The target is a putative zinc ribbon domain-containing protein from Flavobacterium.

Target sequence: MENRISCQSCSMPLDAIALQGTEKNGLKSKDYCKYCFNDGAFKNPEMNLEEMKINVKNKLKKLAINEDSIQKTVNILPTLIRWKSS

Starting minibinder: SSFEDLSEDEKQVARAVLEAALDMGFPPLDKNGKLVVTPEVFDYYVKKAAERFGSKEKARKFAEKFLKENPDGKVLMEVLAMVYDPNQ

Structure prediction before any mutation:
């Protein structure tokens, strides 16, 4: 039954339980990874989509990732549940 | 070990693996979070590394070494966390 699912904030895979974030009641999140979401809240609740795009882009540039891969990564963000209303 | 502690050749392999992972929609992981490397996934890693090294033979050697030294993908996942964790 396990389907590959991804974090609806950053697209990180959630295949392993250890990558899942936590709800306020301590249960694992089905929607968000531990890097984005802990104790029922986003680590960066004030960040909007445009700020997230810039942040991801700048960090990938610092790592010297090629521009095509950077653009693909940034283009996924608007499709995720967290960012659709931004 | 952090990405900054890697040699330049190791950094180039890590970048190629990350680029391949991002292109595939992230690396395949098993239920324990360990990297699953099929022949098809490995060939894609070598292809991306060849773009950076300019030599398919050299790219294959470095990719094999990197994966042997990082069988659970911890370095790759740490780099990805640096990109996506807002507090890093």
């Amino acid at each position: 039954m396990e389907n590959r699912i991804s974090c609806q904030s950053c697209s990180m895979p959630l295949d392993a339980i250890a990558l899942q974030g936590t709800e306020k009641n301590g249960l694992k999140s089905k929607d968000y990874c531990k890097y984005c979401f802990n104790d029922g809240a986003f680590k960066n609740p004030e960040m909007n989509l445009e700020e997230m795009k810039i942040n991801v882009k700048n960090k990938l540039k610092k790592l010297a990732i090629n521009e095509d891969s950077i653009q693909k990564t940034v283009n996924i963000l608007p499709t995720l549940i967290r960012w659709k209303s931004s | 070990s952090s990405f900054e502690d890697l040699s330049e050749d190791e950094k180039q392999v890590a970048r190629a693996v990350l680029e391949a992972a991002l292109d595939m929609g992230f690396p395949p992981l098993d239920k324990n979070g360990k990297l699953v490397v099929t022949p098809e996934v490995f060939d894609y890693y070598v292809k991306k590394a060849a773009e950076r090294f300019g030599s398919k033979e050299k790219a294959r050697k470095f990719a094999e070494k990197f994966l042997k030294e990082n069988p659970d993908g911890k370095v790759l996942m740490e780099v990805l966390a640096m990109v996506y964790d807002p507090n890093q």

All structures and binding outcomes here are computed predictions, not measurements.

For E19L, the model expects binding to fall sharply. In the binder's first helix, E19 lies against target I65, N66 and S69 and hydrogen-bonds to both the backbone and side chain of N66. Leucine cannot form these bonds, which may be why the candidate has no reliable bound position.

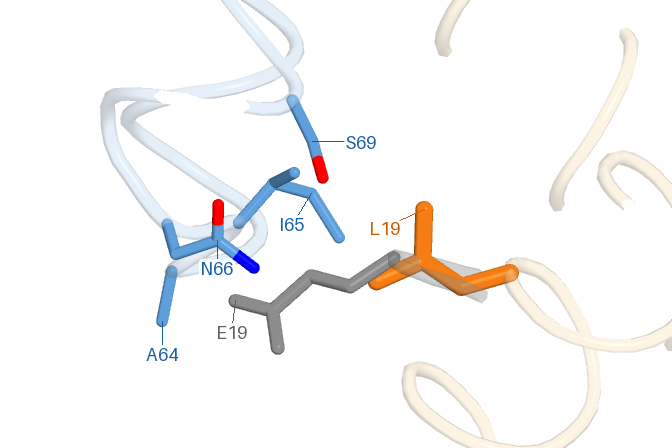
E19L beside target I65, N66 and S69, with the old side chain gray, the new one orange and target residues blue. In every panel, a dashed line is a polar contact in that particular model; the text follows the consensus of the predictions, so the two can differ.

Scoring of F3M with Y84L places the pair below the running best, still the starting design. Methionine keeps the loop's contact with target L63, and leucine in the fourth helix still meets target C10, M12 and V56. Binder D85 loses its salt bridge to target K43, but neither replacement can be singled out.

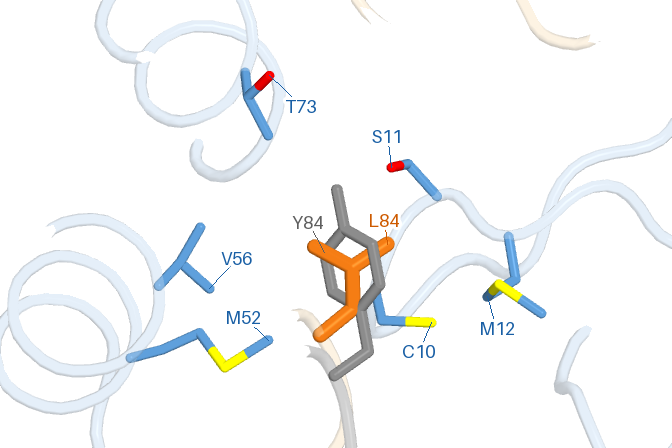
Y84L among target C10, M12 and V56.

Our model suggests that M24G enhances recognition of the target. M24, in the first helix, has no stable target contact, whereas the glycine backbone hydrogen-bonds to target R4. Glycine's conformational freedom may permit this approach. Although binder D85 and P86 lose contact with target K43, M24G is carried forward.

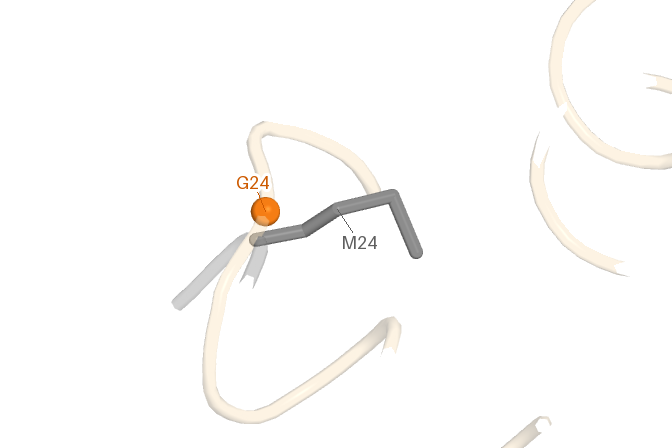
M24G, with no target residue near enough to be drawn.

In silico, the V83Y candidate's affinity is about on par with the running best. V83 in the fourth helix touches target L60, and tyrosine extends to V56 and L63 as well. This hydrophobic surface seems to accommodate a ring without rewarding it, and valine stays.

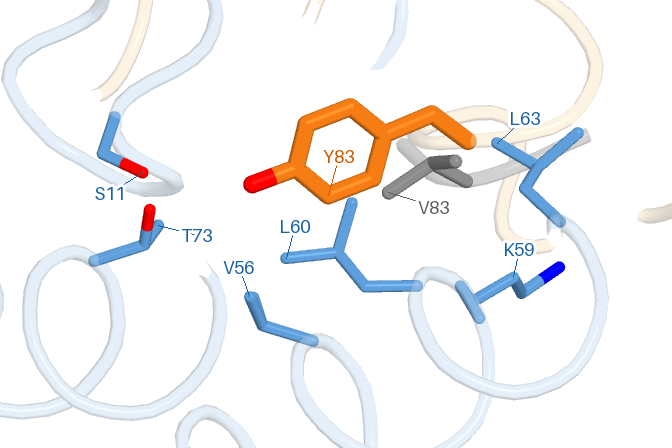
V83Y against target V56, L60 and L63.

Introducing E19F and D85W greatly lowers predicted affinity, and no dependable complex emerges. The first removes the glutamate that bonds to target N66. The second puts a bulky ring in the binder's final loop, where aspartate meets target Y35 and K59. Either could be responsible.

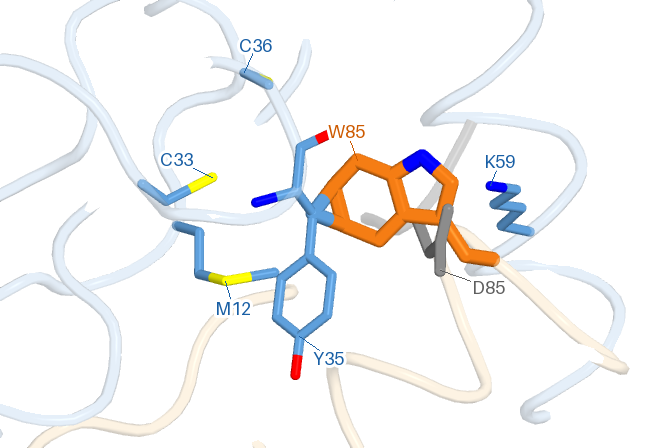
D85W near target Y35, C36 and K59.

With V83Q and Y84K, the modelled interaction loses strength against the running best. Glutamine gives up valine's contact with target L60, while lysine leaves target C10 and M12 and only grazes Y35 and K59. The binder shifts, plausibly because polar side chains suit this nonpolar patch poorly.

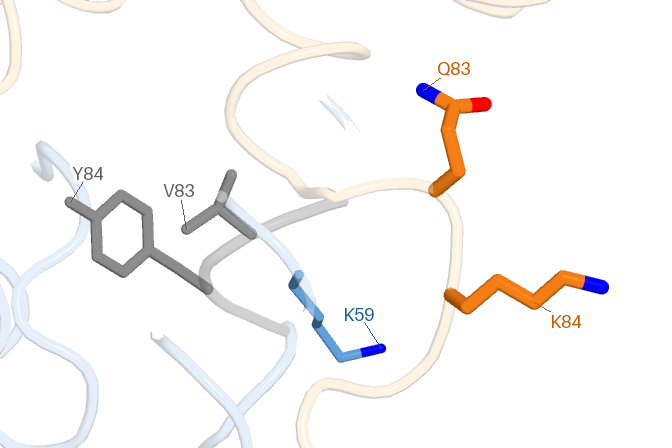
V83Q and Y84K near target K59, with the old binder laid onto the new pose.

For D85V with N87D, the model expects binding to fall steeply. Valine preserves the contact with target Y35 and the backbone hydrogen bond to K59, and binder D87, replacing an asparagine that skimmed target K43, gains a salt bridge to K59. Binder M82 leaves target L63, but the contacts scarcely explain so large a loss.

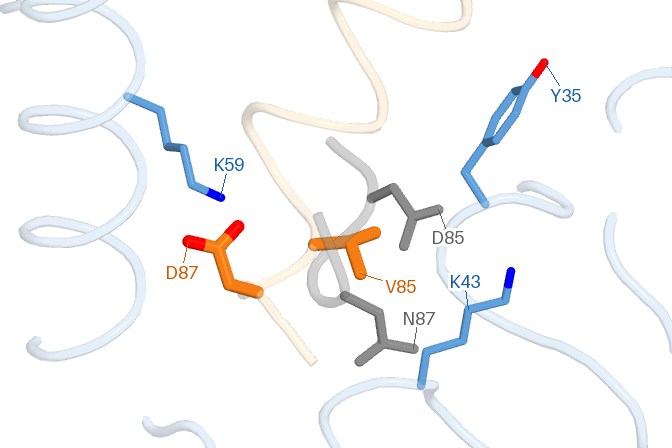
D85V and N87D beside target Y35, K43 and K59.

Scoring of R15E with L22I places the pair far above the running best. In the first helix, arginine bonds to the backbone of target L63 and touches A64 and I65; glutamate simply rests on L63. Binder position 22, previously a marginal contact, now meets target S69 and bonds through its backbone to K72. Just beyond this helix, binder G25, F26 and P27 gain contacts with target M1 or R4. Better seating of that loop may explain the gain, and both replacements are carried forward.

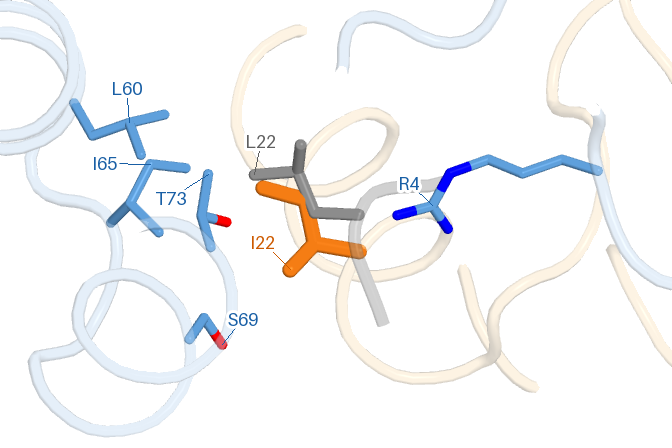
L22I among target R4, L60, I65, S69 and T73.

Our model suggests that E19K severely hinders recognition, leaving no credible docked arrangement. The lysine side chain reverses the charge and cannot accept hydrogen bonds from target N66. As with leucine here, losing the carboxylate is the likely cause.

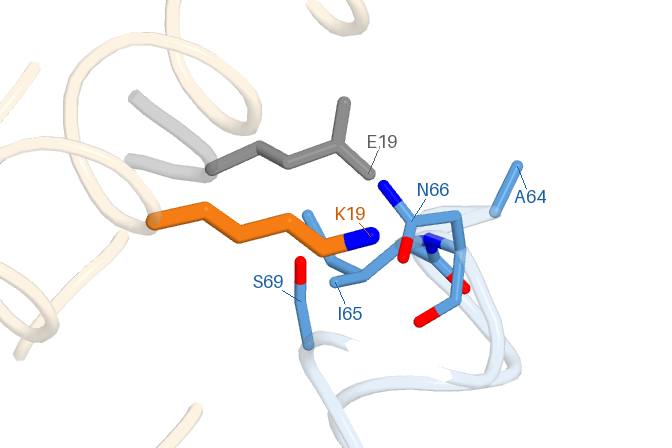
E19K near target I65 and N66, with the candidate laid onto the earlier pose.

In silico, the affinity of the candidate with Y84F and D85S declines greatly. Phenylalanine keeps target C10 and reaches T73 but loses M12, P13 and V56. Serine only brushes target Y35, N55 and K59, and the backbone bond to K59 disappears. This candidate alone cannot apportion the loss.

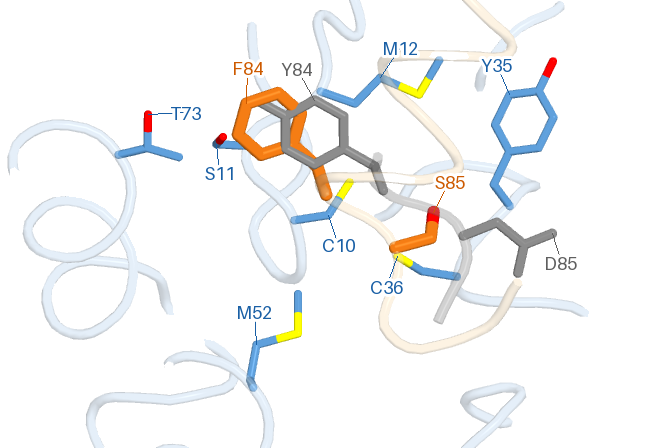
Y84F and D85S near target C10, M12, Y35 and T73.

Introducing P27S and Y84F leaves predicted affinity about the same, and neither is kept. Serine retains proline's contact with target D15 but loses E2 and R4, while phenylalanine still covers target C10, M12 and V56. The tyrosine hydroxyl thus appears dispensable, pointing to D85S as the likelier liability in the previous candidate.

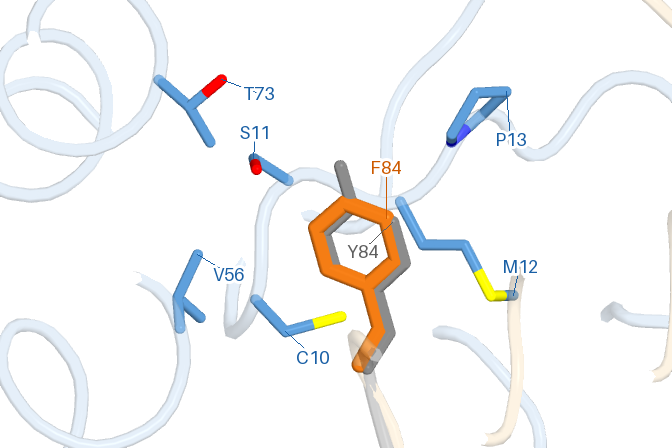
Y84F against target C10, M12, P13 and V56.

With E19L and F26N, the modelled interaction loses much of its strength, and the binder cannot be placed reliably. F26N removes a ring that lies on target M1, but E19L is already very damaging alone, so losing the bonds to target N66 may be explanation enough.

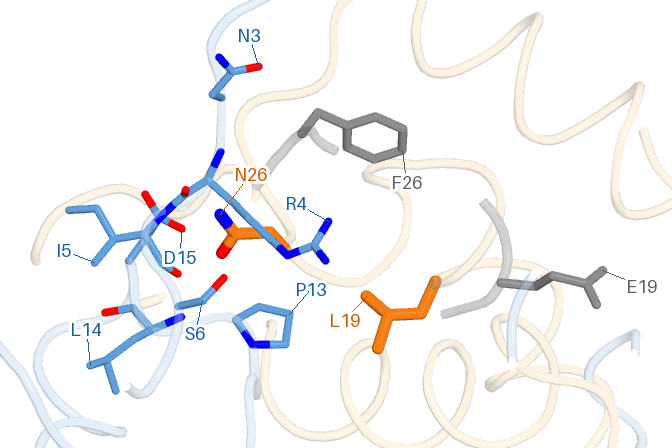
The E19L and F26N candidate laid onto the earlier pose, with target R4, I5, P13 and D15.

For R52I with V83Y, the model expects binding to fall sharply and finds no convincing complex. R52 reaches from the second helix to hydrogen-bond with the backbone of target L63 and A64, which an isoleucine side chain cannot do. V83 sits against target K59, L60 and L63. Since V83Y alone is tolerated in an earlier design, suspicion falls on R52I.

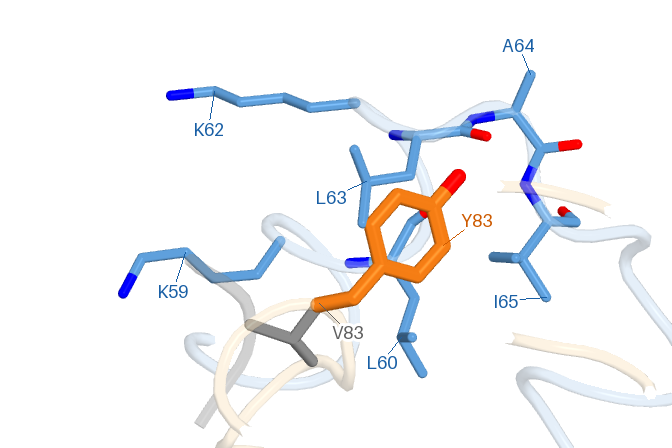
V83Y near target K59, L60 and L63, with the candidate laid onto the earlier pose.

Scoring of L80R places it below the running best. Arginine keeps this fourth-helix position against target M12 and P13, adding contact with target L19, a bond to the P13 backbone and a salt bridge to D15. However, binder A21, G25 and F26 lose their hold on target R4 and M1, which may outweigh the local gains.

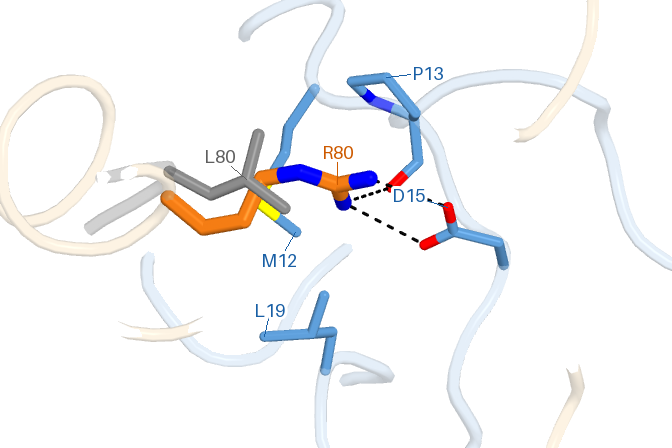
L80R beside target M12, P13, D15 and L19.

Our model suggests that E40D with Y84N severely hinders recognition, and no trustworthy complex results. E40D shortens a second-helix side chain that rests on target M1. Y84N removes the ring covering target C10, M12, P13 and V56. A small polar amide probably suits that patch poorly, but the two effects cannot be separated.

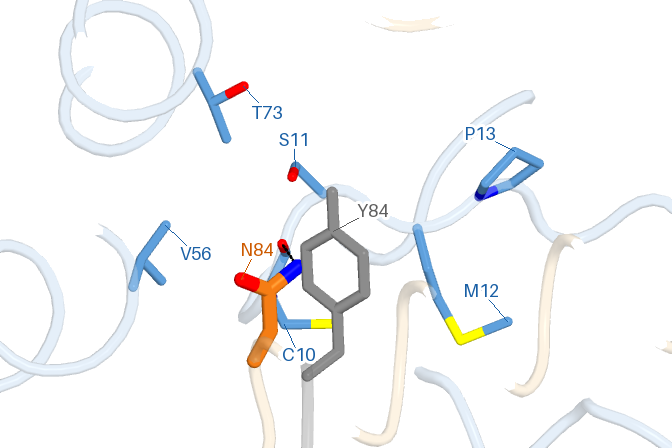
Y84N near target C10, M12, P13 and V56.

In silico, the affinity of the candidate with E15R and K31E declines relative to the running best. Arginine recovers its contacts with target L63, A64 and I65, while binder loop residue 31 still touches target I17 but loses its backbone bond there. Contacts with target M1 and R4 again slip away. This fits a preference for binder E15, although K31E could also account for it.

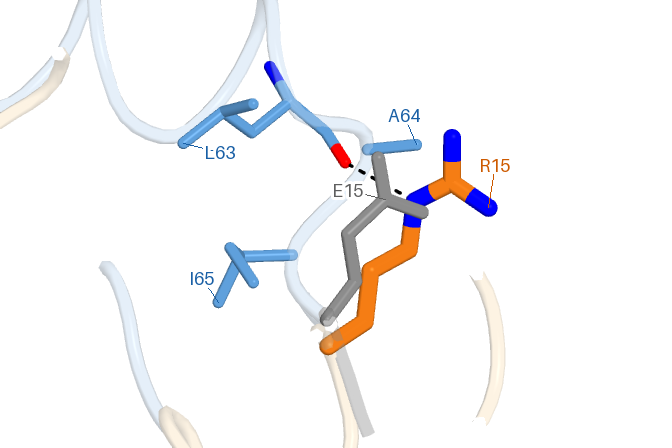
E15R beside target L63, A64 and I65.

Introducing I22L and L67V raises predicted affinity, and both replacements are kept. The restored leucine trades target S69 and K72 for L60, a plausible hydrophobic match. Binder position 67, in the third helix, has no lasting target contact before or after, though an indirect contribution remains possible.

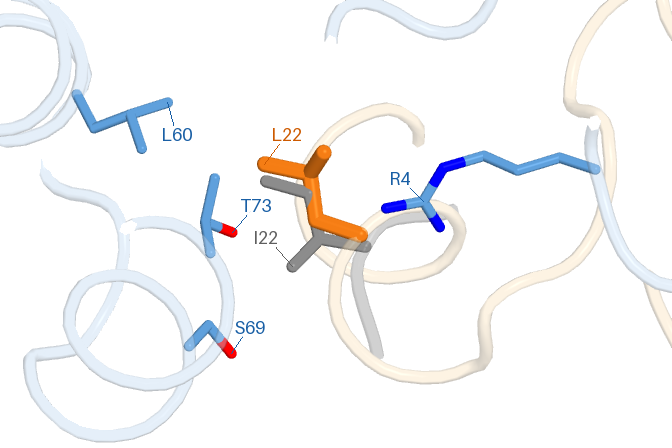
I22L among target R4, L60, S69 and T73.

With L18H, the modelled interaction is far weaker than that of the running best, and the binding mode becomes uncertain. L18, in the first helix, only skims target L60 and L63, so direct contacts explain little. A polar imidazole may be hard to accommodate in these nonpolar surroundings.

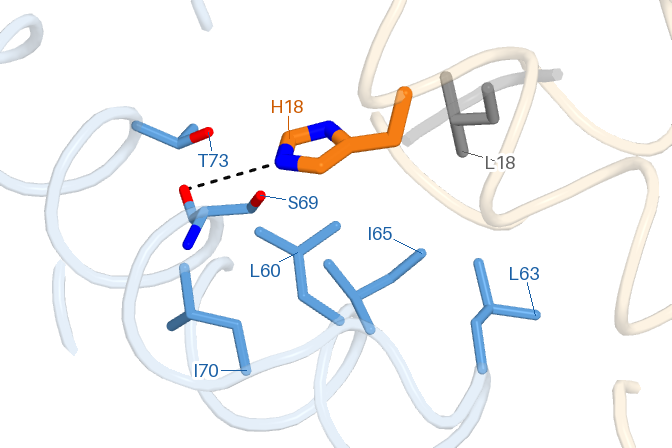
L18H near target L60, L63 and I65.

For D85Y, the model expects binding to fall steeply. Tyrosine keeps target Y35, adds C36, K43 and N44, and hydrogen-bonds to S9. Yet the backbone bond to target K59 is lost, along with contacts elsewhere to target M1 and R4. Since candidates with valine or serine here also fare badly, the loss of aspartate may matter more than the added bulk.

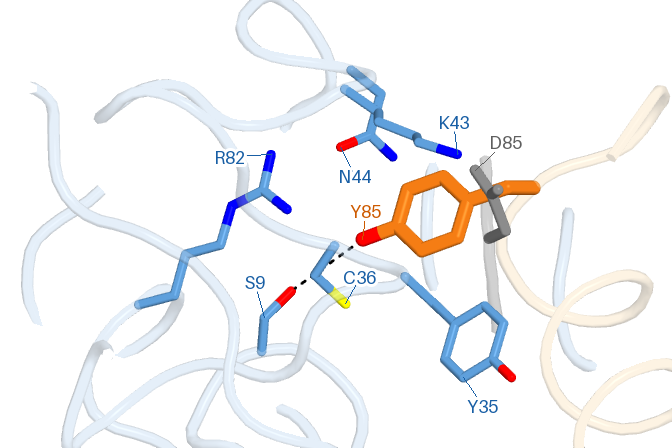
D85Y beside target S9, Y35, C36, K43 and N44, with the old binder laid onto the new pose.

The best design overall carries R15E, M24G and L67V, with position 22 back at leucine, and is predicted to bind far better than the start.

Final minibinder: SSFEDLSEDEKQVAEAVLEAALDGGFPPLDKNGKLVVTPEVFDYYVKKAAERFGSKEKARKFAEKFVKENPDGKVLMEVLAMVYDPNQ

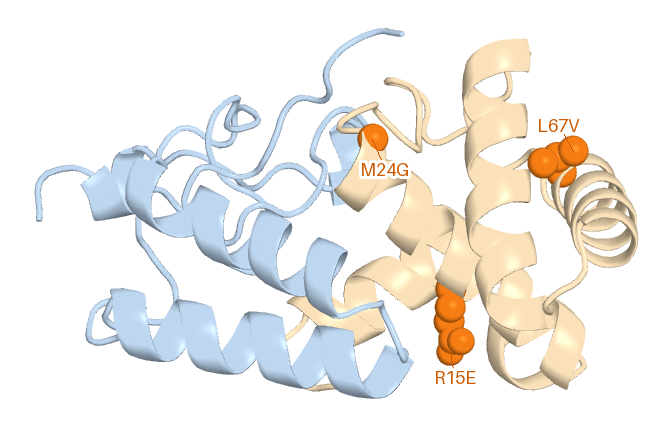
The whole final complex, with the target pale blue, the binder pale orange and the side chains that differ from the start as orange spheres.

The predictions favor a binder with polar anchors around a hydrophobic contact. Binder E19 should keep its carboxylate for target N66, and binder D85 should remain aspartate beside target Y35 and K59, since every candidate that replaces either fares far worse. Binder R52, bonding to the backbone of target L63 and A64, is probably another anchor. On the nonpolar side, the model prefers an aromatic ring at binder position 84 over target C10 and M12, valine or tyrosine at 83, and leucine at 18 and 80.

Glycine is favored at binder position 24, as is keeping the following loop against target M1 and R4. Binder E15, L22 and V67 have support only from paired replacements. The predictions discourage glutamine, lysine or asparagine in the stretch at 83 and 84, histidine at 18, and larger side chains that gain local contacts while loosening that loop.